Researcher: The target is an Hpt domain-containing protein from Desulfovibrionaceae. The site is a mostly helical surface, and the binder is a 63-residue minibinder.

Target sequence: MKGLYPGGEPAGEESRETGAREPATFDPEGARHHMGIDPDGFRRIFDCIWHEVAKRRTLLDEAYEAGDLDRVVLQAHTIKSSAASIGAQALSRAAAVVEQAARDKALGELAAAMVHFHAAKDTLSRLVGIV

Starting binder: PRSRFIELLRSFGISEEQLEEFIKFLIEEYGLSPDEIERFDEEDDEHFAYVFDFLGYLVERRQ

Computed backbone of the complex, before any changes:
Amino acid sequence: MKGLYPGGEPAGEESRETGAREPATFDPEGARHHMGIDPDGFRRIFDCIWHEVAKRRTLLDEAYEAGDLDRVVLQAHTIKSSAASIGAQALSRAAAVVEQAARDKALGELAAAMVHFHAAKDTLSRLVGIV
Amino acid sequence: PRSRFIELLRSFGISEEQLEEFIKFLIEEYGLSPDEIERFDEEDDEHFAYVFDFLGYLVERRQ
């Protein structure tokens, strides 16, 4: 059930809960394996989803600026699922926080979640650019 | 319109088995009818959200 990849090398610290030792914040090989899709198919999915995440980040931001919380929920939900599908687990979690804050109409929490979400996306963009 | 939706899914490398699984997922998780699924429009953001929900589900179910 828990087919978690051990983080291996960089996990020398025991200060965090071992249960919080999640797969790497970006684990596309793990995602491909769990989908059961060959590498060529996954590369095409990854490229498509990467483009969609960038587009939906813009749509999410526009919805947030317009105060359109229903559209914030839609875009954040979609990003949550698409990020999970390519192994971008940190981004997926950040999107889930945005989604929930928007559902709750918790505007202060939503504002903080949006900042965190954009930071997670920027971090992921740097990681993807390495490949 | 629905043929372009199907072609997009095929371009992802989705097999016929996975496409059938996707349709079953929509029926079971969202209660959609086959007619509703045939009318999916790739220009509709909400219809695309179902695709990404399915892909995320595939990743999560094998953990």

Modeller: Every structure and outcome here is predicted, and none comes from a binding measurement. The starting design has no reliable placement on the target.

Researcher: What does mutating binder Arg62 to Asn do?

Modeller: Computed binding is essentially unchanged, so the starting design stays. With either residue at this helix 4 position, the pose is too uncertain to assign contacts.

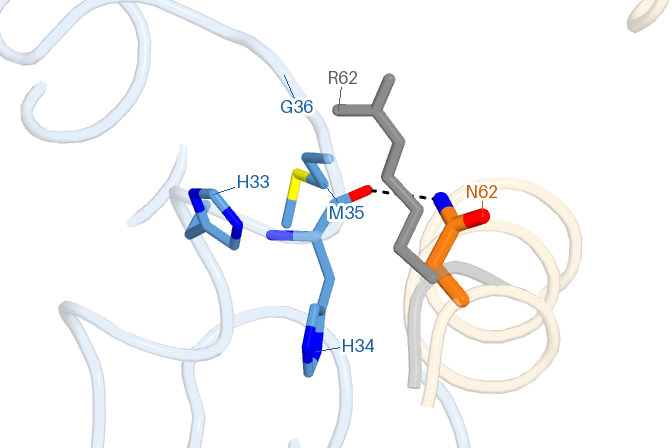
Arg62 to Asn near target His33, His34, Met35 and Gly36, with the old side chain gray, the new one orange and target residues blue. Dashes in these pictures mark polar contacts in a single prediction; the text counts only contacts that most of the models share.

Researcher: And Phe12 to Met in helix 1, with Ala49 to Val and Asp53 to Thr in helix 4?

Modeller: That mutant ranks worse and is dropped. It still has no dependable pose, so contacts cannot explain the loss.

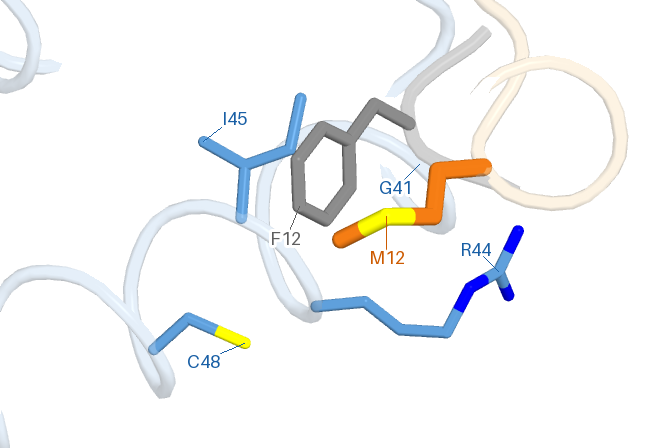
Phe12 to Met near target Arg44, Ile45 and Cys48, with the old binder laid onto the new pose.

Researcher: What about Lys24 to Arg with Gly56 to Ala?

Modeller: The pair is predicted to stabilize the complex, giving the best design so far. A defined pose appears, with Ala56 in helix 4 against target Ser81 and making a backbone hydrogen bond to target Ser85. Arg24, in helix 2, has no consistent contact. Alanine favors a helix more than glycine does, which may help, but the two mutations are not separated.

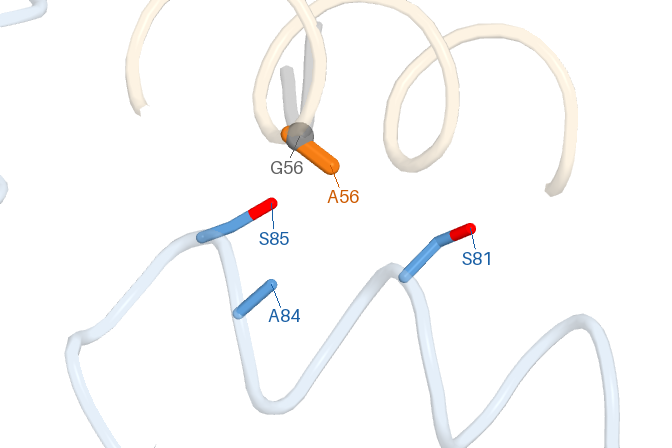
Gly56 to Ala beside target Ser81, Ala84 and Ser85.

Researcher: Building on that, Phe12 to Trp?

Modeller: Computed binding goes up, and Trp12 is kept. Both rings lie against target Arg44, Ile45 and Cys48. The larger indole plausibly covers that patch more fully, although binder Phe48 loses its contact with target Glu52.

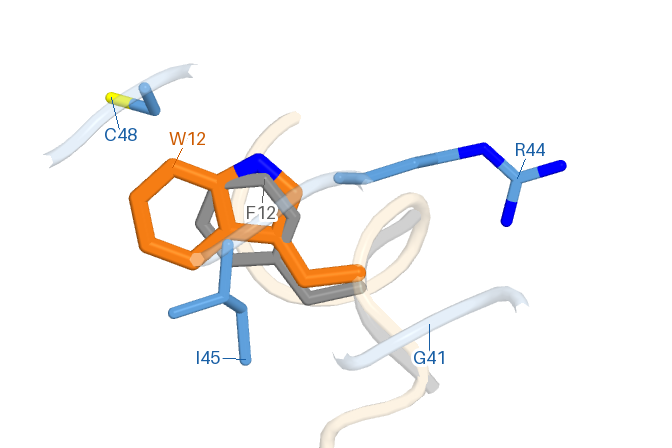
Phe12 to Trp beside target Gly41, Arg44, Ile45 and Cys48.

Researcher: How does Asp45 to Gln, in helix 4, fare?

Modeller: It is a predicted loss, so Asp45 stays. Despite sitting near the like-charged target Glu52, aspartate forms a salt bridge with target Lys55 and a backbone hydrogen bond to target Arg56. Glutamine loses both, while still resting on Arg56 and gaining a hydrogen bond to target Gln75. The neutral amide seems a poor substitute for the charge.

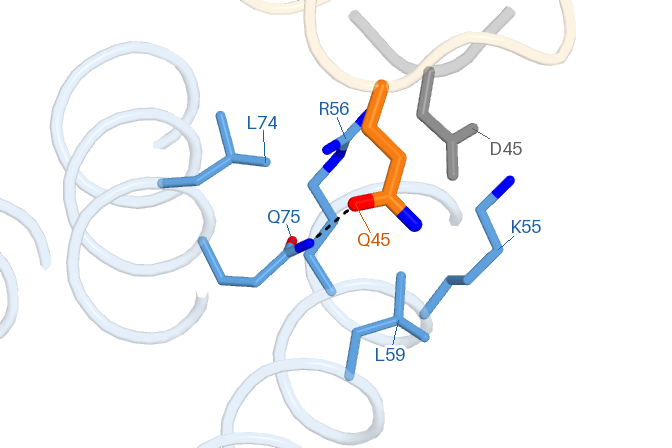
Asp45 to Gln near target Lys55, Arg56 and Gln75.

Researcher: And Arg4 to Glu, in helix 1?

Modeller: This mutant ranks better and becomes the best design so far. Neither residue makes a lasting contact with the target, so the contacts leave the gain unexplained.

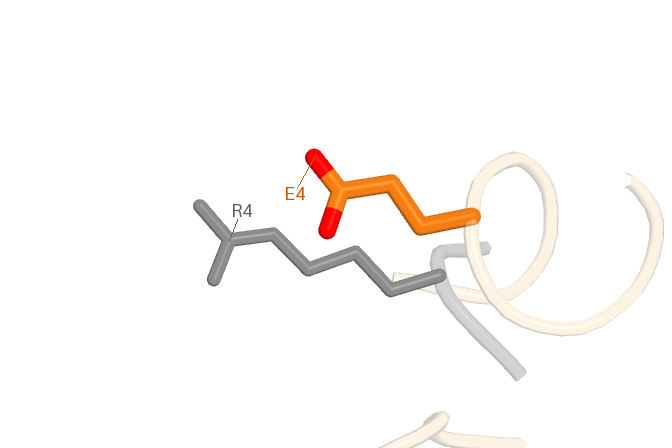
Arg4 to Glu, with no target residue close enough to draw.

Researcher: With Glu4 in place, what does Asp45 to Gln do?

Modeller: Computed binding goes down sharply, and the mutation is discarded. The salt bridge to target Lys55 and the backbone hydrogen bond to target Arg56 disappear, leaving glutamine only grazing Arg56. Binder Glu46 also loses its salt bridge to that arginine, which may deepen the loss.

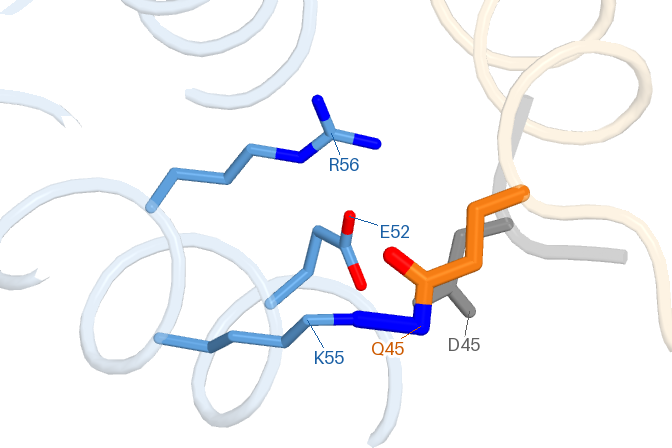
Asp45 to Gln near target Glu52, Lys55 and Arg56.

Researcher: What about Glu60 to Tyr, in helix 4?

Modeller: It is expected to be a weaker binder, so Glu60 remains. Tyrosine lies against target Ala84, which glutamate only brushes, and binder Phe52 gains contact with target Thr78. However, binder Glu46 loses its salt bridge to target Arg56, perhaps outweighing the added packing.

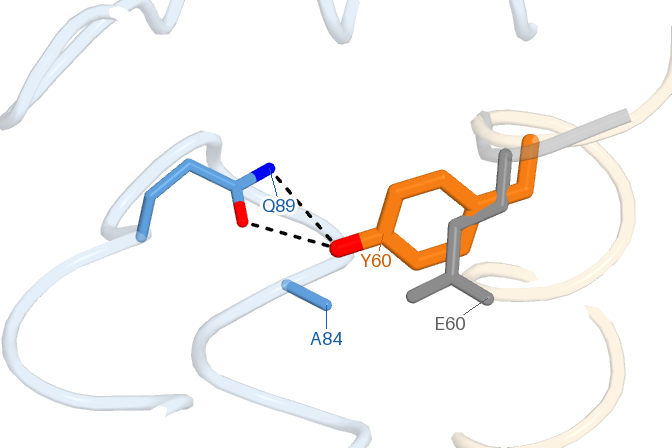
Glu60 to Tyr near target Ala84 and Gln89.

Researcher: And Asp45 to Glu?

Modeller: That is predicted to destabilize the complex and is not kept. Glutamate retains the backbone hydrogen bond to target Arg56 but not the salt bridge to target Lys55. Again binder Glu46 loses its bridge to Arg56, while binder Phe52 reaches target Thr78. Since the charge is the same, side-chain length appears to matter too.

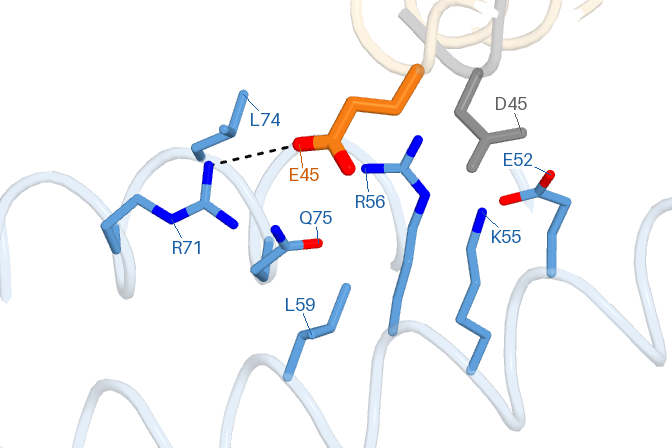
Asp45 to Glu near target Lys55, Arg56, Arg71 and Gln75.

Researcher: What happens with Ile6 to Leu, Gln18 to Gly and Ala56 to Leu together?

Modeller: They give a predicted gain, and all are carried forward. Position 6, in helix 1, has no steady contact either way, and Gly18, in helix 2, gives up glutamine's hydrogen bond to the backbone of target Met35. Leu56 lacks alanine's backbone hydrogen bond but spreads across target Ser81, Ala84 and Ser85.

Elsewhere, binder Asp45 gains packing and a salt bridge with target Arg56, plus a hydrogen bond to target Gln75. The binder loses Glu46's bridge to target Arg56, Phe52's backbone hydrogen bond to target Ser85 and Val59's contact with target Ala31. This mutant alone cannot tell us which mutation helps.

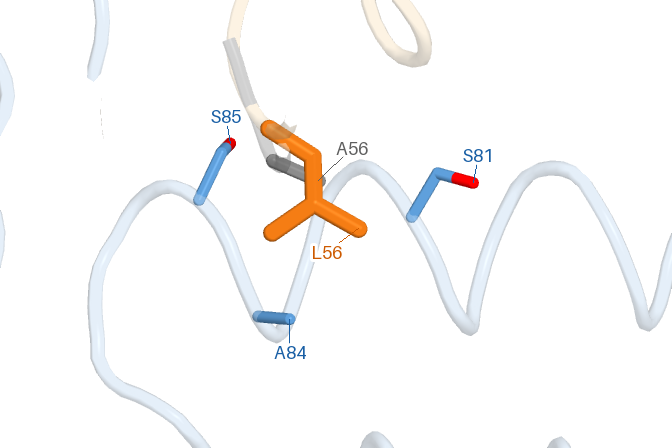
Ala56 to Leu beside target Ser81, Ala84 and Ser85.

Researcher: How does Asp45 to Gln fare in this background?

Modeller: It is a large predicted loss, and Asp45 is retained. Aspartate now forms salt bridges with target Lys55, Arg56 and Arg71, whereas the glutamine mutant cannot be placed reliably. That suggests this basic cluster anchors the binder through the carboxylate.

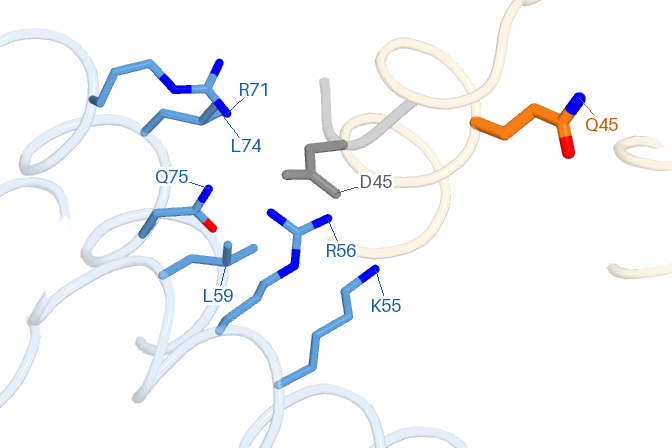
Asp45 to Gln laid onto the earlier pose, near target Lys55, Arg56 and Arg71.

Researcher: And Ala49 to Ser?

Modeller: It ranks about level, so Ala49 stays. Both small side chains sit against target Thr78, and the hydroxyl adds no evident interaction.

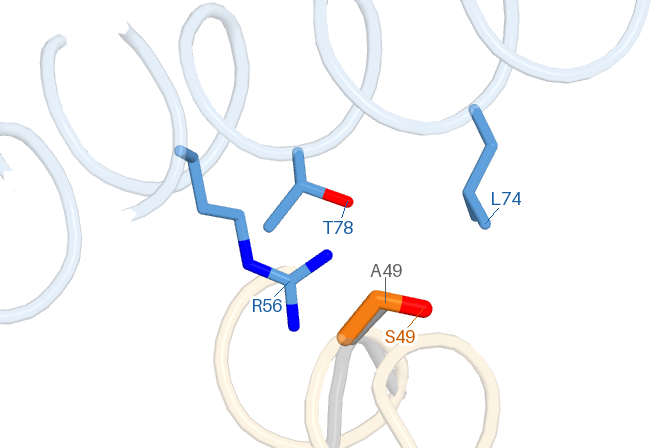
Ala49 to Ser near target Arg56, Leu74 and Thr78.

Researcher: What about Asp45 to Ala with Phe52 to Ser?

Modeller: Computed binding falls steeply, and the pair is rejected. Phe52, in helix 4, nestles among target Cys48, Ile49, Glu52, Thr78 and Ser82. The mutant removes both that ring and the charge facing the basic cluster, and no clear pose survives. Either change could be responsible.

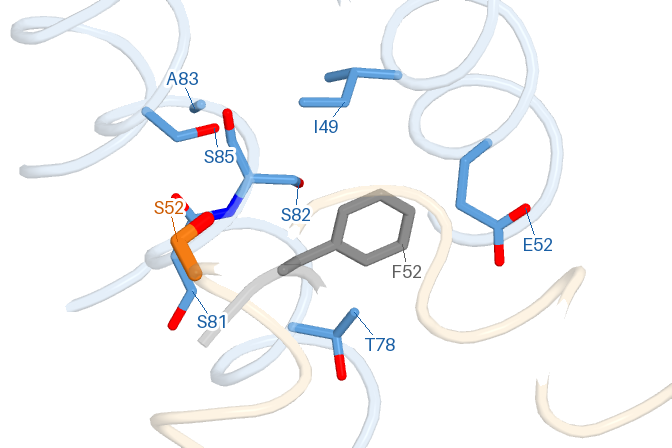
Phe52 to Ser laid onto the earlier pose, near target Ile49, Glu52, Thr78 and Ser82.

Researcher: And Leu56 to Ala on its own?

Modeller: It ranks far worse, so Leu56 stays. Alanine keeps the contact with target Ser81 and recovers the backbone hydrogen bond to target Ser85, but loses the packing against Ala84 and Ser85. Binder Asp45 loses target Gln75, and binder Leu55 loses target Ile45, though binder Val59 gains contacts with target Ala31 and His34. This isolates leucine's contribution, probably its broader coverage of those small target residues.

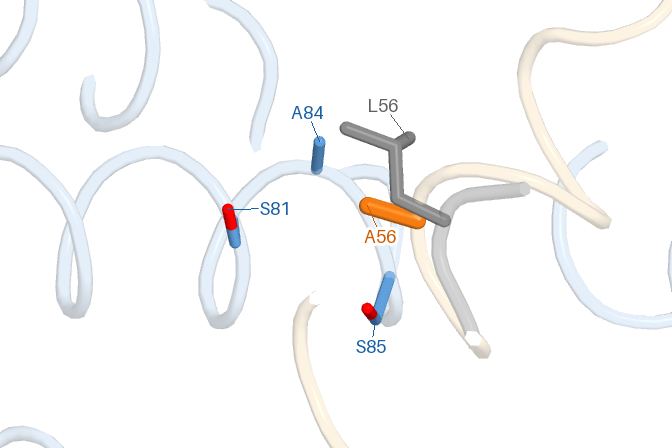
Leu56 to Ala beside target Ser81, Ala84 and Ser85.

Researcher: What of Phe52 to Arg, Asp53 to Asn and Leu56 to Thr?

Modeller: This is expected to be a much weaker binder and is set aside. Asp53 had lain against target His77, hydrogen bonding to it and to target Ser81, but the mutant has no trustworthy pose. It neutralizes that aspartate, puts a charge in the ring's place and shortens residue 56, so the cause cannot be singled out.

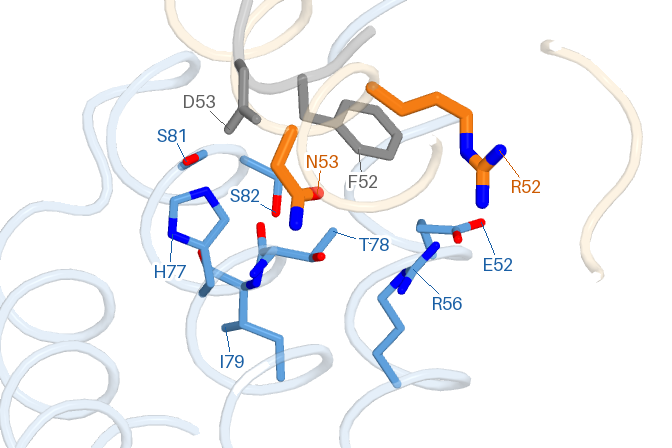
Phe52 to Arg and Asp53 to Asn laid onto the earlier pose, near target Glu52, His77, Thr78 and Ser81.

Researcher: And Glu46 to Lys with Phe52 to Leu?

Modeller: The pair is predicted to destabilize the complex greatly, and neither is kept. Glu46 had rested on target Leu74, and now the placement is uncertain. Lysine may be repelled by the nearby basic cluster, or leucine may underfill the ring's space.

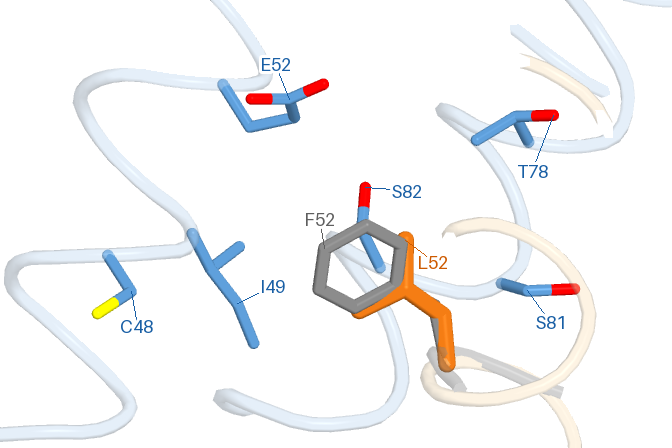
Phe52 to Leu near target Cys48, Ile49, Glu52, Thr78 and Ser82.

Researcher: How about Phe52 to Arg, Leu55 to Ile and Leu58 to Gly?

Modeller: That brings a large predicted loss, leaving the best design so far unchanged. Both helix 4 leucines had contacted target Met35, with Leu55 also reaching target Ile45, and the mutant has no settled pose. Lost hydrophobic packing, including Phe52's, and a helix loosened by glycine could each contribute.

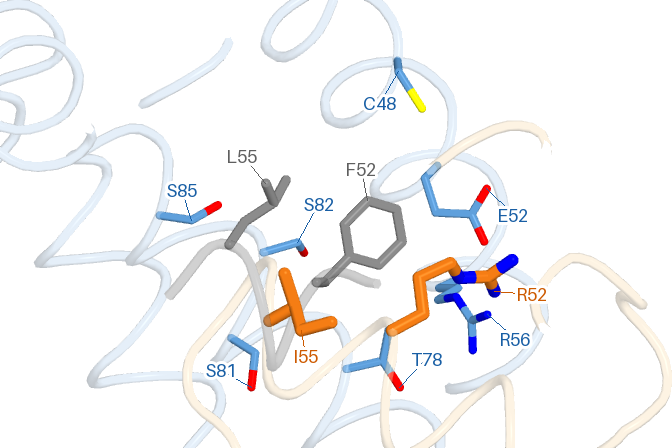
Phe52 to Arg and Leu55 to Ile laid onto the earlier pose, near target Cys48, Glu52, Thr78 and Ser85.

Researcher: What does Arg62 to Asn do in the current design?

Modeller: Computed binding goes up, and Asn62 is adopted. Arginine only skims target His34, while asparagine sits against it and hydrogen bonds to its backbone. The same mutation was neutral at the start, presumably because it needs a defined pose to be useful.

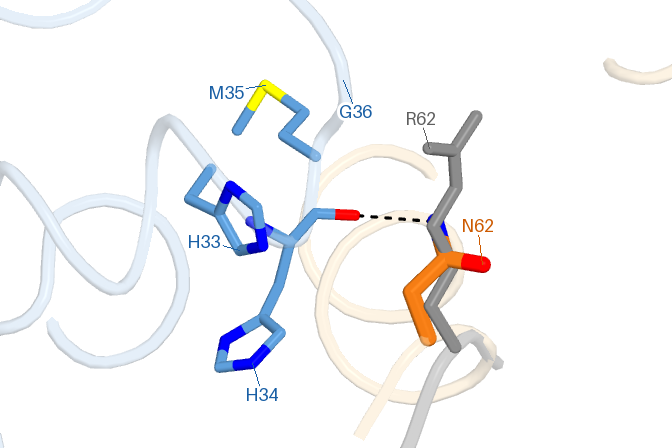
Arg62 to Asn near target His33, His34, Met35 and Gly36.

Researcher: And Leu56 to Ala with Asn62 present?

Modeller: It ranks far worse and is dropped. Packing again shrinks to target Ser81. The restored backbone hydrogen bond to target Ser85 and binder Val59's contact with target Ala31 apparently cannot replace leucine's bulk.

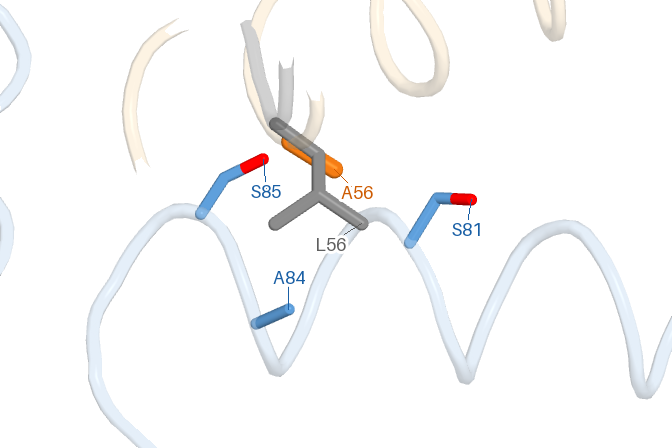
Leu56 to Ala near target Ser81, Ala84 and Ser85.

Researcher: Which design is best overall?

Modeller: The one carrying Glu4, Leu6, Trp12, Gly18, Arg24, Leu56 and Asn62. It ranks far better than the start and has a confidently predicted interface.

Final binder: PRSEFLELLRSWGISEEGLEEFIRFLIEEYGLSPDEIERFDEEDDEHFAYVFDFLLYLVERNQ

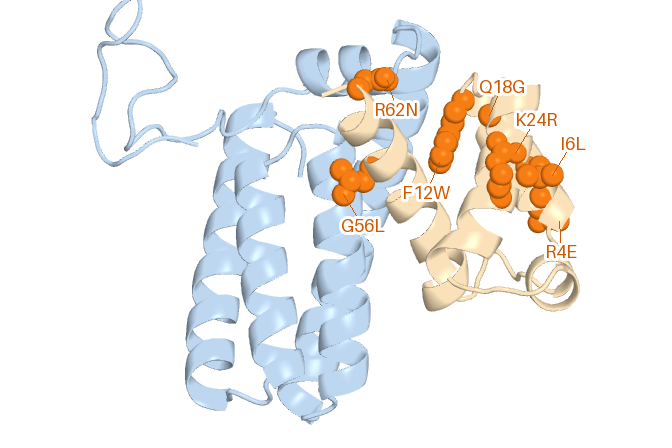
The final complex, with the target pale blue, the binder pale orange and side chains that differ from the start as orange spheres.

Researcher: So what does this target want from a binder?

Modeller: The predictions favor an interface carried by binder helix 4. They favor a short acidic side chain at 45, facing target Lys55, Arg56 and Arg71, and a bulky aliphatic one at 56, covering target Ser81, Ala84 and Ser85. Asparagine suits 62, beside target His34, and either alanine or serine fits at 49. From helix 1, a large aromatic at 12 suits target Arg44, Ile45 and Cys48.

They also favor keeping binder Phe52 among target Cys48, Ile49 and Thr78, binder Asp53 by target His77 and Ser81, and binder Leu55 and Leu58 on target Met35, though these were only changed in combination. The changes to avoid are neutralizing or lengthening Asp45, shrinking Leu56, putting tyrosine at 60 and, with less certainty, replacing the ring at 52.